Target, an RNA pseudouridylate synthase from Eubacteriales: MLKIIYEDQAIIVCHKMPGIPVQTAKTGQPDMVSMLRNYFADKKESSDVFIIRRLDQPVEGIMVFAKDQQTAAILSRQVQEKTVEKEYLALAEGIFPEPSGILEDFLLRDGKTNTSQVVPKGTKGAKSAKLFYEVKKTISETDLSDGPVSLVSIRLDTGRHHQIRVQMAHAGHPLLGDKKYNKNCPPGYLPIGLCSVRTSFHHPTTGESVEFTVQPTGKLFASLI

Starting minibinder, 63 residues: DEEEEEITDEELEKAFKKAVNNEEFFEVFAKLLKKYEKKNKKKSKELYKLFKERKEIFEDSDV

Structure prediction before any mutation:
Amino acid sequence: MLKIIYEDQAIIVCHKMPGIPVQTAKTGQPDMVSMLRNYFADKKESSDVFIIRRLDQPVEGIMVFAKDQQTAAILSRQVQEKTVEKEYLALAEGIFPEPSGILEDFLLRDGKTNTSQVVPKGTKGAKSAKLFYEVKKTISETDLSDGPVSLVSIRLDTGRHHQIRVQMAHAGHPLLGDKKYNKNCPPGYLPIGLCSVRTSFHHPTTGESVEFTVQPTGKLFASLI
Amino acid sequence: DEEEEEITDEELEKAFKKAVNNEEFFEVFAKLLKKYEKKNKKKSKELYKLFKERKEIFEDSDV
Repeated sequence: MLKIIYEDQAIIVCHKMPGIPVQTAKTGQPDMVSMLRNYFADKKESSDVFIIRRLDQPVEGIMVFAKDQQTAAILSRQVQEKTVEKEYLALAEGIFPEPSGILEDFLLRDGKTNTSQVVPKGTKGAKSAKLFYEVKKTISETDLSDGPVSLVSIRLDTGRHHQIRVQMAHAGHPLLGDKKYNKNCPPGYLPIGLCSVRTSFHHPTTGESVEFTVQPTGKLFASLI
Repeated sequence: DEEEEEITDEELEKAFKKAVNNEEFFEVFAKLLKKYEKKNKKKSKELYKLFKERKEIFEDSDV
């Protein structure tokens, strides 16, 4: 299901549902790019679809796509220059010792397992990763976790592969529903407790600052907040 | 040998659409752009710049 938040001649902004890949090579599997191409075709519109950022398949939230080459170039440069702001909400296990903080790590991607891991500084192929977190709420008891769960707002300085998931797990606060990085994740198909809730950037046509927000709709968020 | 391996605009467009959102095809497309440069240097440079900028997006764009 395609949920459109905003659209104009240059961009289209969507709320990606959990479980929908942004783009997949698998024939016949729906993804955001193909759904948007079908949407434009149904409107008899000749727009293209350019990915500006990705979200993991189980992660929900805001997606911005460019509709033409010039717009894609402008937005791609903003991502490269780190002038695109991105905020997430996460459901993390445990109680944080500080109400806010910074996680700085070096991450190495393992293409064989499609995972990332925290490695020592100087490890060949590793890239720096930095995020800022703020604890919004702590839930002392829930059926969905063996202990307390914290609702955490996260802003990214970098956007490495699985960055939030692996950095939070390494810090001792793995995300609820994270099958790859949370060893306490129960069997089943629960969407990960992670949502891209806010993004801001400069509009590619007008240059004006724009901001888009959504609320999480995933089952874990609905059950706990 | 320009005459033997000339890339048509249609072939470039098809390759562009295949590569524009797929990091795994960026290097293949960049090589194609070098061949196409003989036909239209400005367009080749514009597309190369676009894909160079997008490479960083795909390296940094996952959560």

The site on the target includes a loop running from Asp48 to Asp56, a helix bearing Gln69, Ala72, Ala73, Ser76, Arg77, Val79 and Gln80, and a region around Gly159 and Arg160. The binder faces it with its first and third helices, the loop after the first helix, and the C-terminal tail. All structures and effects described here are predictions from a structural model, plausible but not verified by experiment.

## Step 1: Lys17→Arg

Binder Lys17, in the first helix, only grazes target Arg37 and Asp48. The Lys17→Arg variant's predicted affinity probably sinks far below that of the running best, here the starting design. No reliable pose emerges. The charge is unchanged, and such marginal contacts do not explain so large a loss.

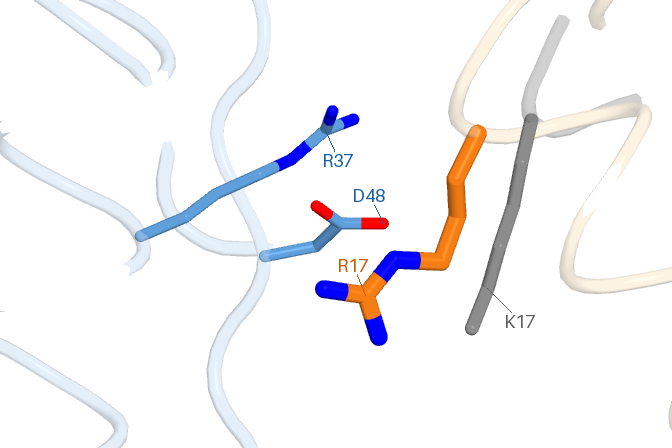
Lys17→Arg near target Arg37 and Asp48, with the old side chain in gray, the new one in orange and target residues in blue. Throughout, dashed lines are the polar contacts of just the one model drawn; the description keeps to bonds found in a majority of the models.

## Step 2: Phe58→Asp

Binder Phe58, in the third helix, rests against target Ile51 and Arg54, and its backbone hydrogen-bonds to that arginine. With Phe58→Asp, the running best is expected to remain by far the better binder. The model cannot place the variant with confidence. Aspartate might pair with an arginine, but it probably cannot replace the ring's nonpolar cover over target Ile51.

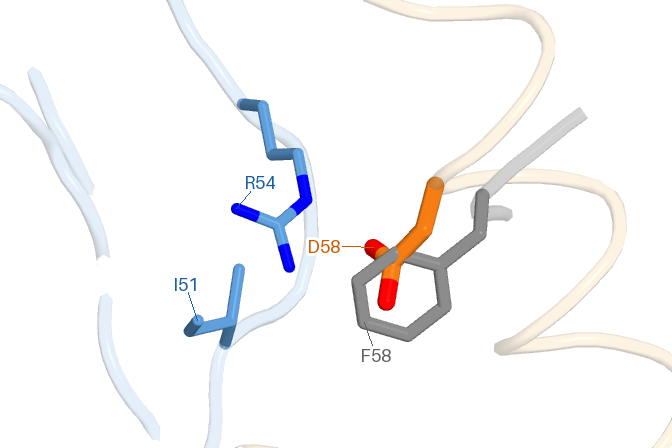
Phe58→Asp with target Ile51 and Arg54.

## Step 3: Ser61→Asp

In the binder's tail, Ser61 touches and hydrogen-bonds to target Arg54 and makes a backbone bond with target Gly159. The Ser61→Asp variant is predicted to bind about as tightly as the running best, and is not kept. The aspartate forms salt bridges with target Arg54 and Arg109, and its backbone now pairs with target His161. The new interactions may simply offset those surrendered.

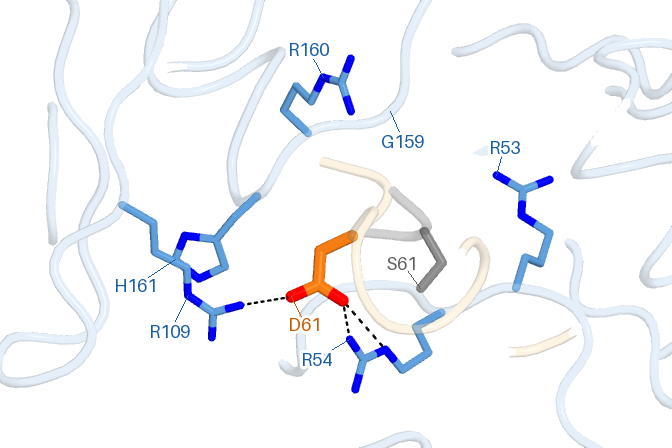
Ser61→Asp among target Arg54, Arg109, Gly159 and His161.

## Step 4: Leu50→Arg

Binder Leu50, in the third helix, lies against target Gln69, Ala72 and Ala73. The model suggests that Leu50→Arg leaves affinity much lower than before. No dependable pose is found. A patch formed largely by alanine methyl groups offers a charge little compensation for losing water, which is the likely cost.

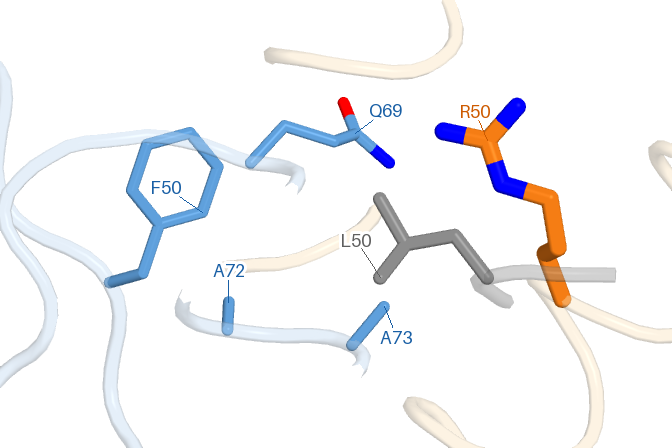
Leu50→Arg with target Phe50, Gln69, Ala72 and Ala73.

## Step 5: Phe16→Thr

Binder Phe16, in the first helix, packs against the ring of target Phe50. Under Phe16→Thr, predicted affinity moves downward. Threonine merely brushes target Gln69, and although binder Arg54 gains a hydrogen bond to target Ser76, the aromatic contact is gone. The small polar side chain seems too short to cover the target's ring.

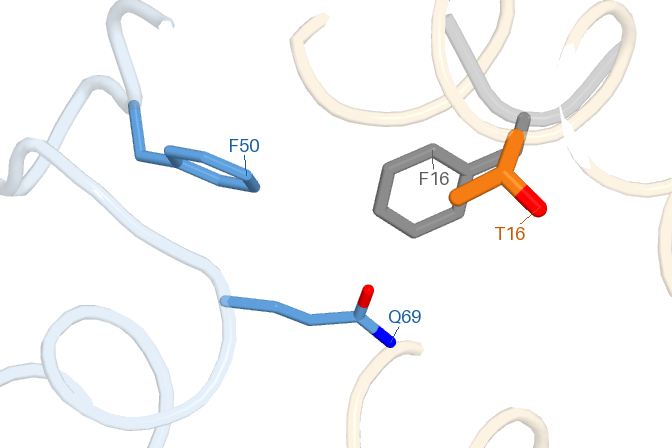
Phe16→Thr with target Phe50 and Gln69.

## Step 6: Phe16→Tyr/Glu56→Ala

Binder Phe16 contacts target Phe50, while binder Glu56, in the third helix, leans on target Gln80 and hydrogen-bonds to it. The Phe16→Tyr/Glu56→Ala binder is computed to bind far more weakly than the running best. Its placement is uncertain. The added hydroxyl may fit poorly, or the bond to target Gln80 may be missed, but the two effects cannot be separated.

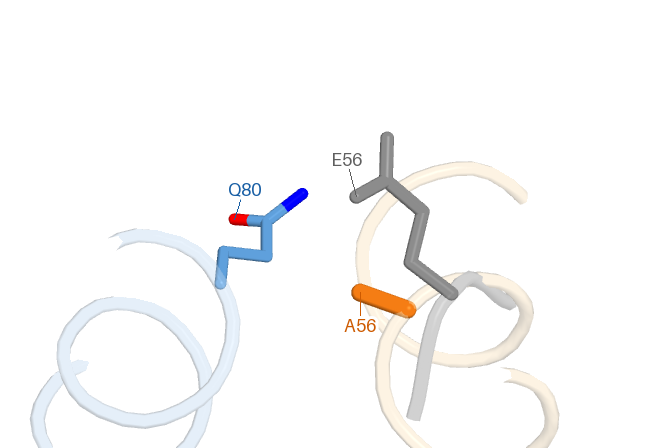
Glu56→Ala beside target Gln80.

## Step 7: Arg54→Ala

From the third helix, binder Arg54 lies along target Phe50 and hydrogen-bonds to the backbone of target Ile51. The Arg54→Ala variant's modelled affinity probably falls far below that of the running best. No convincing pose remains. Arginine provides both a long packing surface and a hydrogen-bond donor at its tip, and alanine presumably fails on both counts.

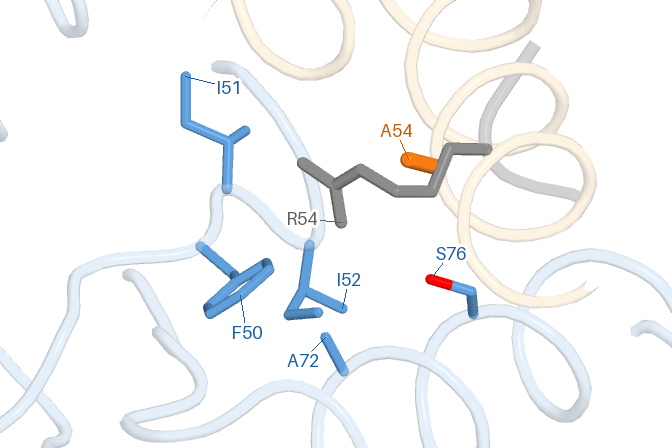
Arg54→Ala, superimposed on the earlier design's pose, with target Phe50, Ile51 and Ser76.

## Step 8: Asp60→Thr

Binder Asp60, at the end of the third helix, forms a salt bridge with target Arg160. If Asp60→Thr goes ahead, the running best is predicted to be the better binder. The variant has no well-defined pose. Neutral threonine cannot keep the ion pair, which may help to hold this end of the helix in place.

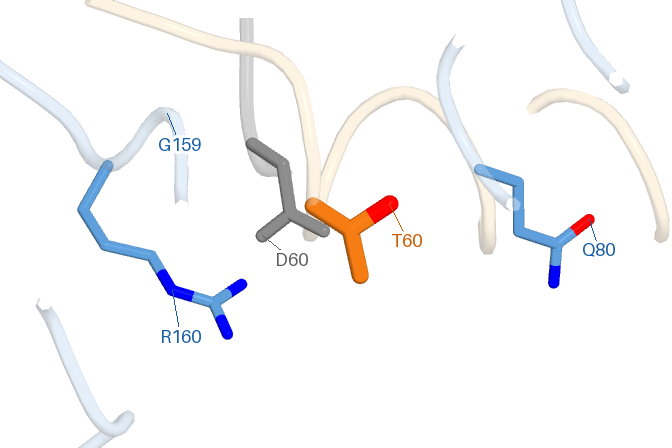
Asp60→Thr with target Gln80, Gly159 and Arg160.

## Step 9: Leu50→Phe

Binder Leu50 covers target Gln69, Ala72 and Ala73. Taken alone, the Leu50→Phe variant may well bind more tightly than the running best, according to the model, and is carried forward. The ring keeps all these contacts and also reaches target Phe50. Binder Phe16 now touches target Gln69, and the backbone of binder Asn21 bonds to target Gln23. A larger, uncharged side chain apparently fills the space between the target's helix and loop more completely.

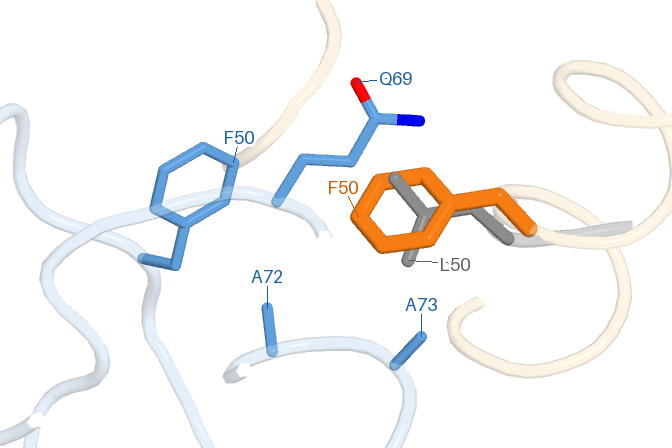
Leu50→Phe with target Phe50, Gln69, Ala72 and Ala73.

## Step 10: Phe50→Ile/Ile57→Ala

Binder Phe50 spans target Phe50, Gln69, Ala72 and Ala73, and binder Ile57, further along the same helix, sits against target Ile52 and Ser76. The model suggests that Phe50→Ile/Ile57→Ala leaves affinity far lower than before. The complex is no longer confidently predicted. Both mutations remove nonpolar bulk and probably leave gaps, though their separate shares are unknown.

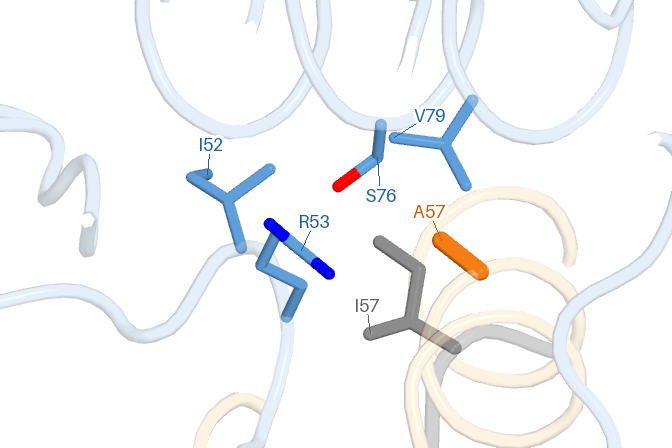
Ile57→Ala with target Ile52, Ser76 and Val79.

## Step 11: Glu59→Leu

In the running best, binder Glu59 in the third helix makes only glancing contact with target Arg109 and Lys127. Under Glu59→Leu, computed affinity declines. Leucine stays at the fringe of target Arg109 and finds no packing partner. An acid near these basic residues may contribute attraction even without a steady salt bridge.

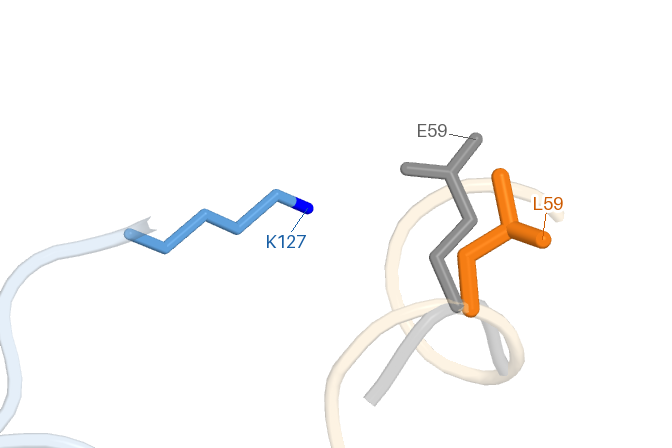
Glu59→Leu near target Lys127.

## Step 12: Ile57→Met

Binder Ile57 contacts target Ile52 and Ser76. The Ile57→Met binder is predicted to bind more strongly than the running best, and replaces it. Methionine keeps both contacts and adds target Val79, probably because its long, flexible chain fits further into the nonpolar space.

The polar contacts also shift. Binder Glu23 gains a salt bridge with target Arg54, and the backbone of binder Glu59 bonds to target Arg160. Binder Asp60 gives up its bridge to target Lys127 and its packing against target Arg160, and bonds to the backbone of target Gly159.

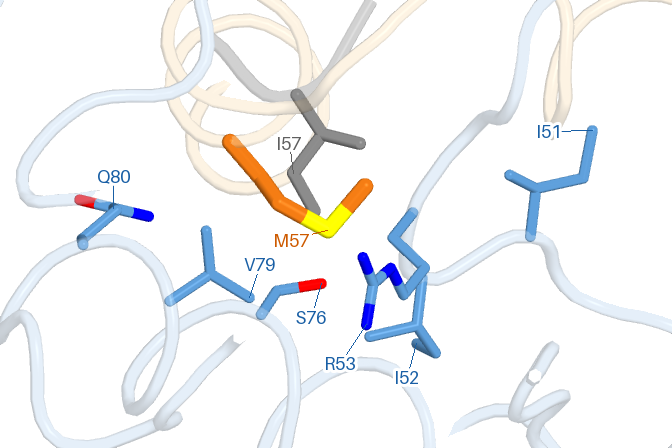
Ile57→Met with target Ile52, Ser76 and Val79.

## Step 13: Met57→Val

Binder Met57 nestles against target Ile52, Ser76 and Val79. The Met57→Val variant's predicted affinity probably drops below that of the running best. Valine touches the same residues, but binder Asn21 loses its packing on target Phe50, and the bonds just gained by binder Glu23 and Glu59 disappear. The shorter, β-branched side chain may seat the binder less well despite having the same neighbours.

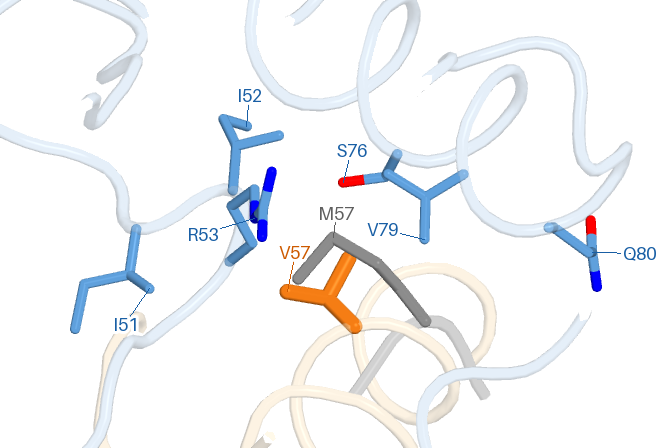
Met57→Val with target Ile52, Ser76 and Val79.

## Step 14: Glu53→Leu/Asp62→Gly

Binder Glu53, in the third helix, packs and forms a salt bridge with target Arg77, and its backbone bonds to target Gln80. Binder Asp62, in the tail, hydrogen-bonds to target Tyr88. With Glu53→Leu/Asp62→Gly, the running best is expected to be outperformed, and both mutations are retained.

Leucine lies across target Ala73, Ser76 and Arg77, while glycine pairs backbone to backbone with target Gly159. Binder Val63 makes a similar bond with target Ile164 and binder Arg54 bonds to target Ser76, although binder Asn21 loses its bond to target Gln23. Broader helix packing, a more pliable tail or both could account for the gain.

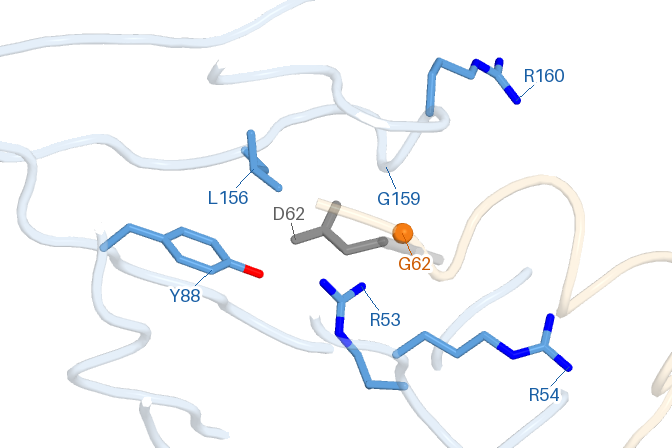
Asp62→Gly with target Arg54, Tyr88, Gly159 and Arg160.

## Step 15: Glu5→Lys/Met57→Val

Binder Glu5, near the N-terminus, has no persistent target contact, whereas binder Met57 touches target Ile52, Ser76 and Val79. The Glu5→Lys/Met57→Val variant may well bind less tightly than the running best, as modelled. The lysine also stays clear of the target, and valine no longer reaches target Ile52. Binder Asn21 regains its bond to target Gln23, but the links from binder Arg54 to target Ser76 and from binder Asp60 to target Lys82 are lost. Step 13 makes valine the likelier cause.

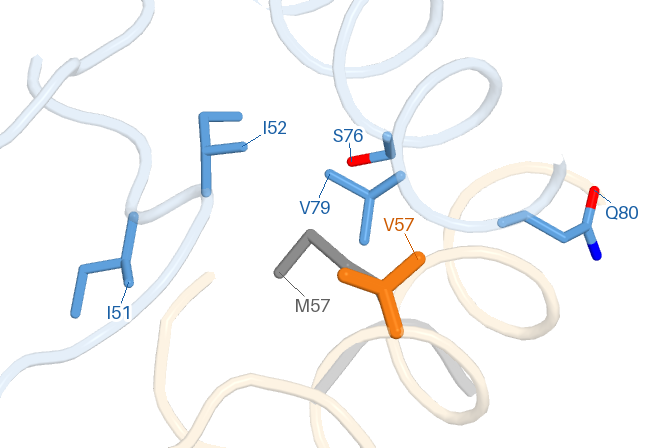
Met57→Val with target Ile51, Ile52, Ser76 and Val79.

## Step 16: Lys17→Arg/Asn22→Arg

Binder Lys17 skims target Arg37 and Asp48, and binder Asn22, in the following loop, skims target Gln23 and Arg54. The model suggests that Lys17→Arg/Asn22→Arg leaves affinity much lower than before. No trustworthy pose results. Lys17→Arg alone carried a large penalty in step 1, so little can be concluded about position 22.

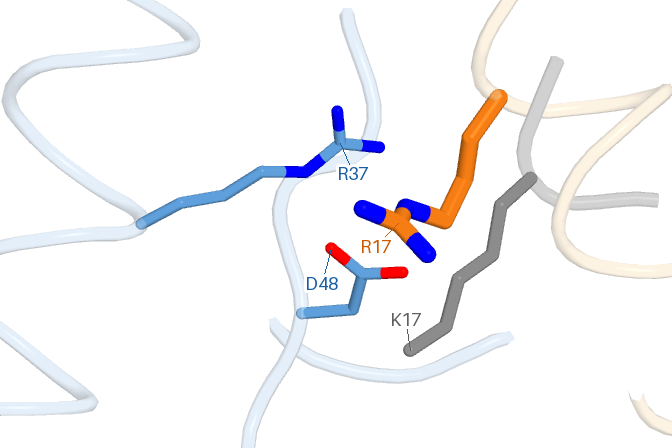
Lys17→Arg, superimposed on the earlier design's pose, near target Arg37 and Asp48.

## Step 17: Thr8→Asp/Lys41→Ala

Neither binder Thr8, in the N-terminal loop, nor binder Lys41, in the third helix, makes lasting contact with the target. Under Thr8→Asp/Lys41→Ala, predicted affinity hardly moves, and the running best stands. The new residues likewise stay off the interface, which probably explains why the change in charge matters so little.

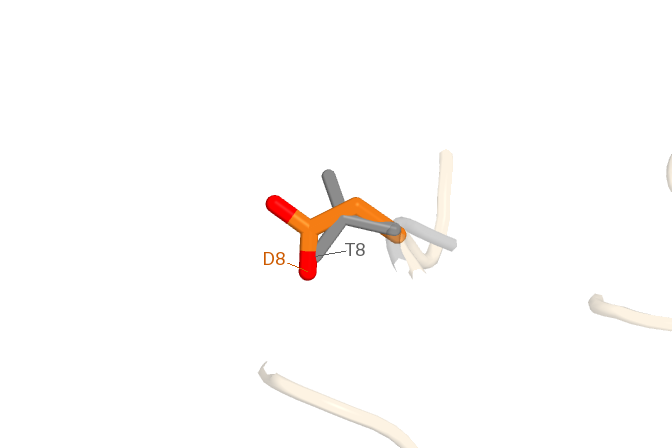
Thr8→Asp, with no target residue close enough to be drawn.

## Step 18: Phe50→Leu/Glu59→Gln

Binder Phe50 packs against target Phe50, Gln69, Ala72 and Ala73. Binder Glu59 now has a salt bridge with target Lys127 and a backbone bond to target Arg160. The Phe50→Leu/Glu59→Gln binder is computed to bind more weakly than the running best.

Leucine loses contact with target Phe50, and glutamine reduces the salt bridge to a hydrogen bond. Elsewhere, binder Arg54 packs on target Phe50, the backbone of binder Lys17 bonds to target Arg37, and binder Val63 switches backbone partner from target Ile164 to His162. Steps 9 and 11 suggest that either mutation could contribute to the loss.

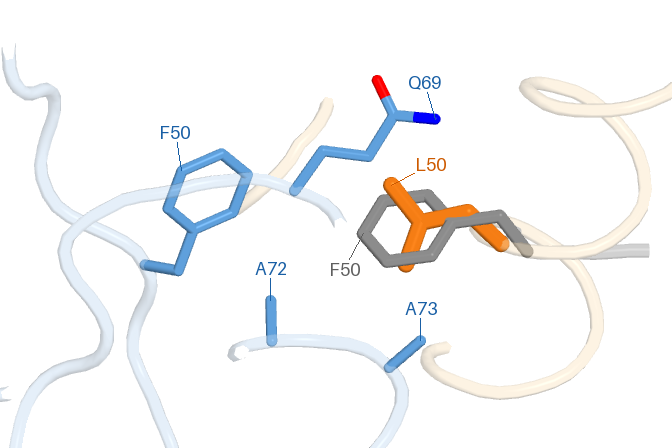
Phe50→Leu with target Phe50, Gln69, Ala72 and Ala73.

## The final design

The best design overall comes from step 14 and carries Leu50→Phe/Glu53→Leu/Ile57→Met/Asp62→Gly. It is predicted to bind far more strongly than the starting design, with a confidently modelled interface.

Final sequence: DEEEEEITDEELEKAFKKAVNNEEFFEVFAKLLKKYEKKNKKKSKELYKFFKLRKEMFEDSGV

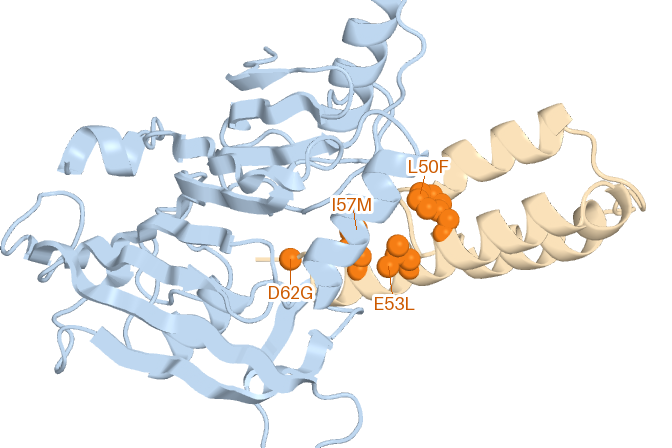
The final complex, with the target in pale blue, the binder in pale orange and the side chains that differ from the start as orange spheres.

## What the target wants from a binder

The predictions favor large nonpolar side chains over the target's Phe50–Ile52 loop segment and the adjacent helix. Binder Phe16 and Phe50, together with Val20, enclose target Phe50. Binder Phe58 covers target Ile51, and methionine at binder position 57 does better than isoleucine or valine against target Ile52, Ser76 and Val79. Leucine at binder position 53 extends this surface, though its benefit is seen only together with glycine at 62.

Around this core, the predictions favor arginine at binder position 54, which joins binder Asn21 in hydrogen-bonding to the target loop's backbone. They also favor acids at binder positions 59 and 60, facing target Lys127, Lys82 and Arg160. The tail binds largely through its backbone, and serine or aspartate serves about equally at binder position 61.

The changes to avoid, according to the model, are a charge at binder position 50 or 58, a small side chain at 16, 54 or 57, loss of the acid at 59 or 60, and, for reasons the contacts do not reveal, arginine at 17.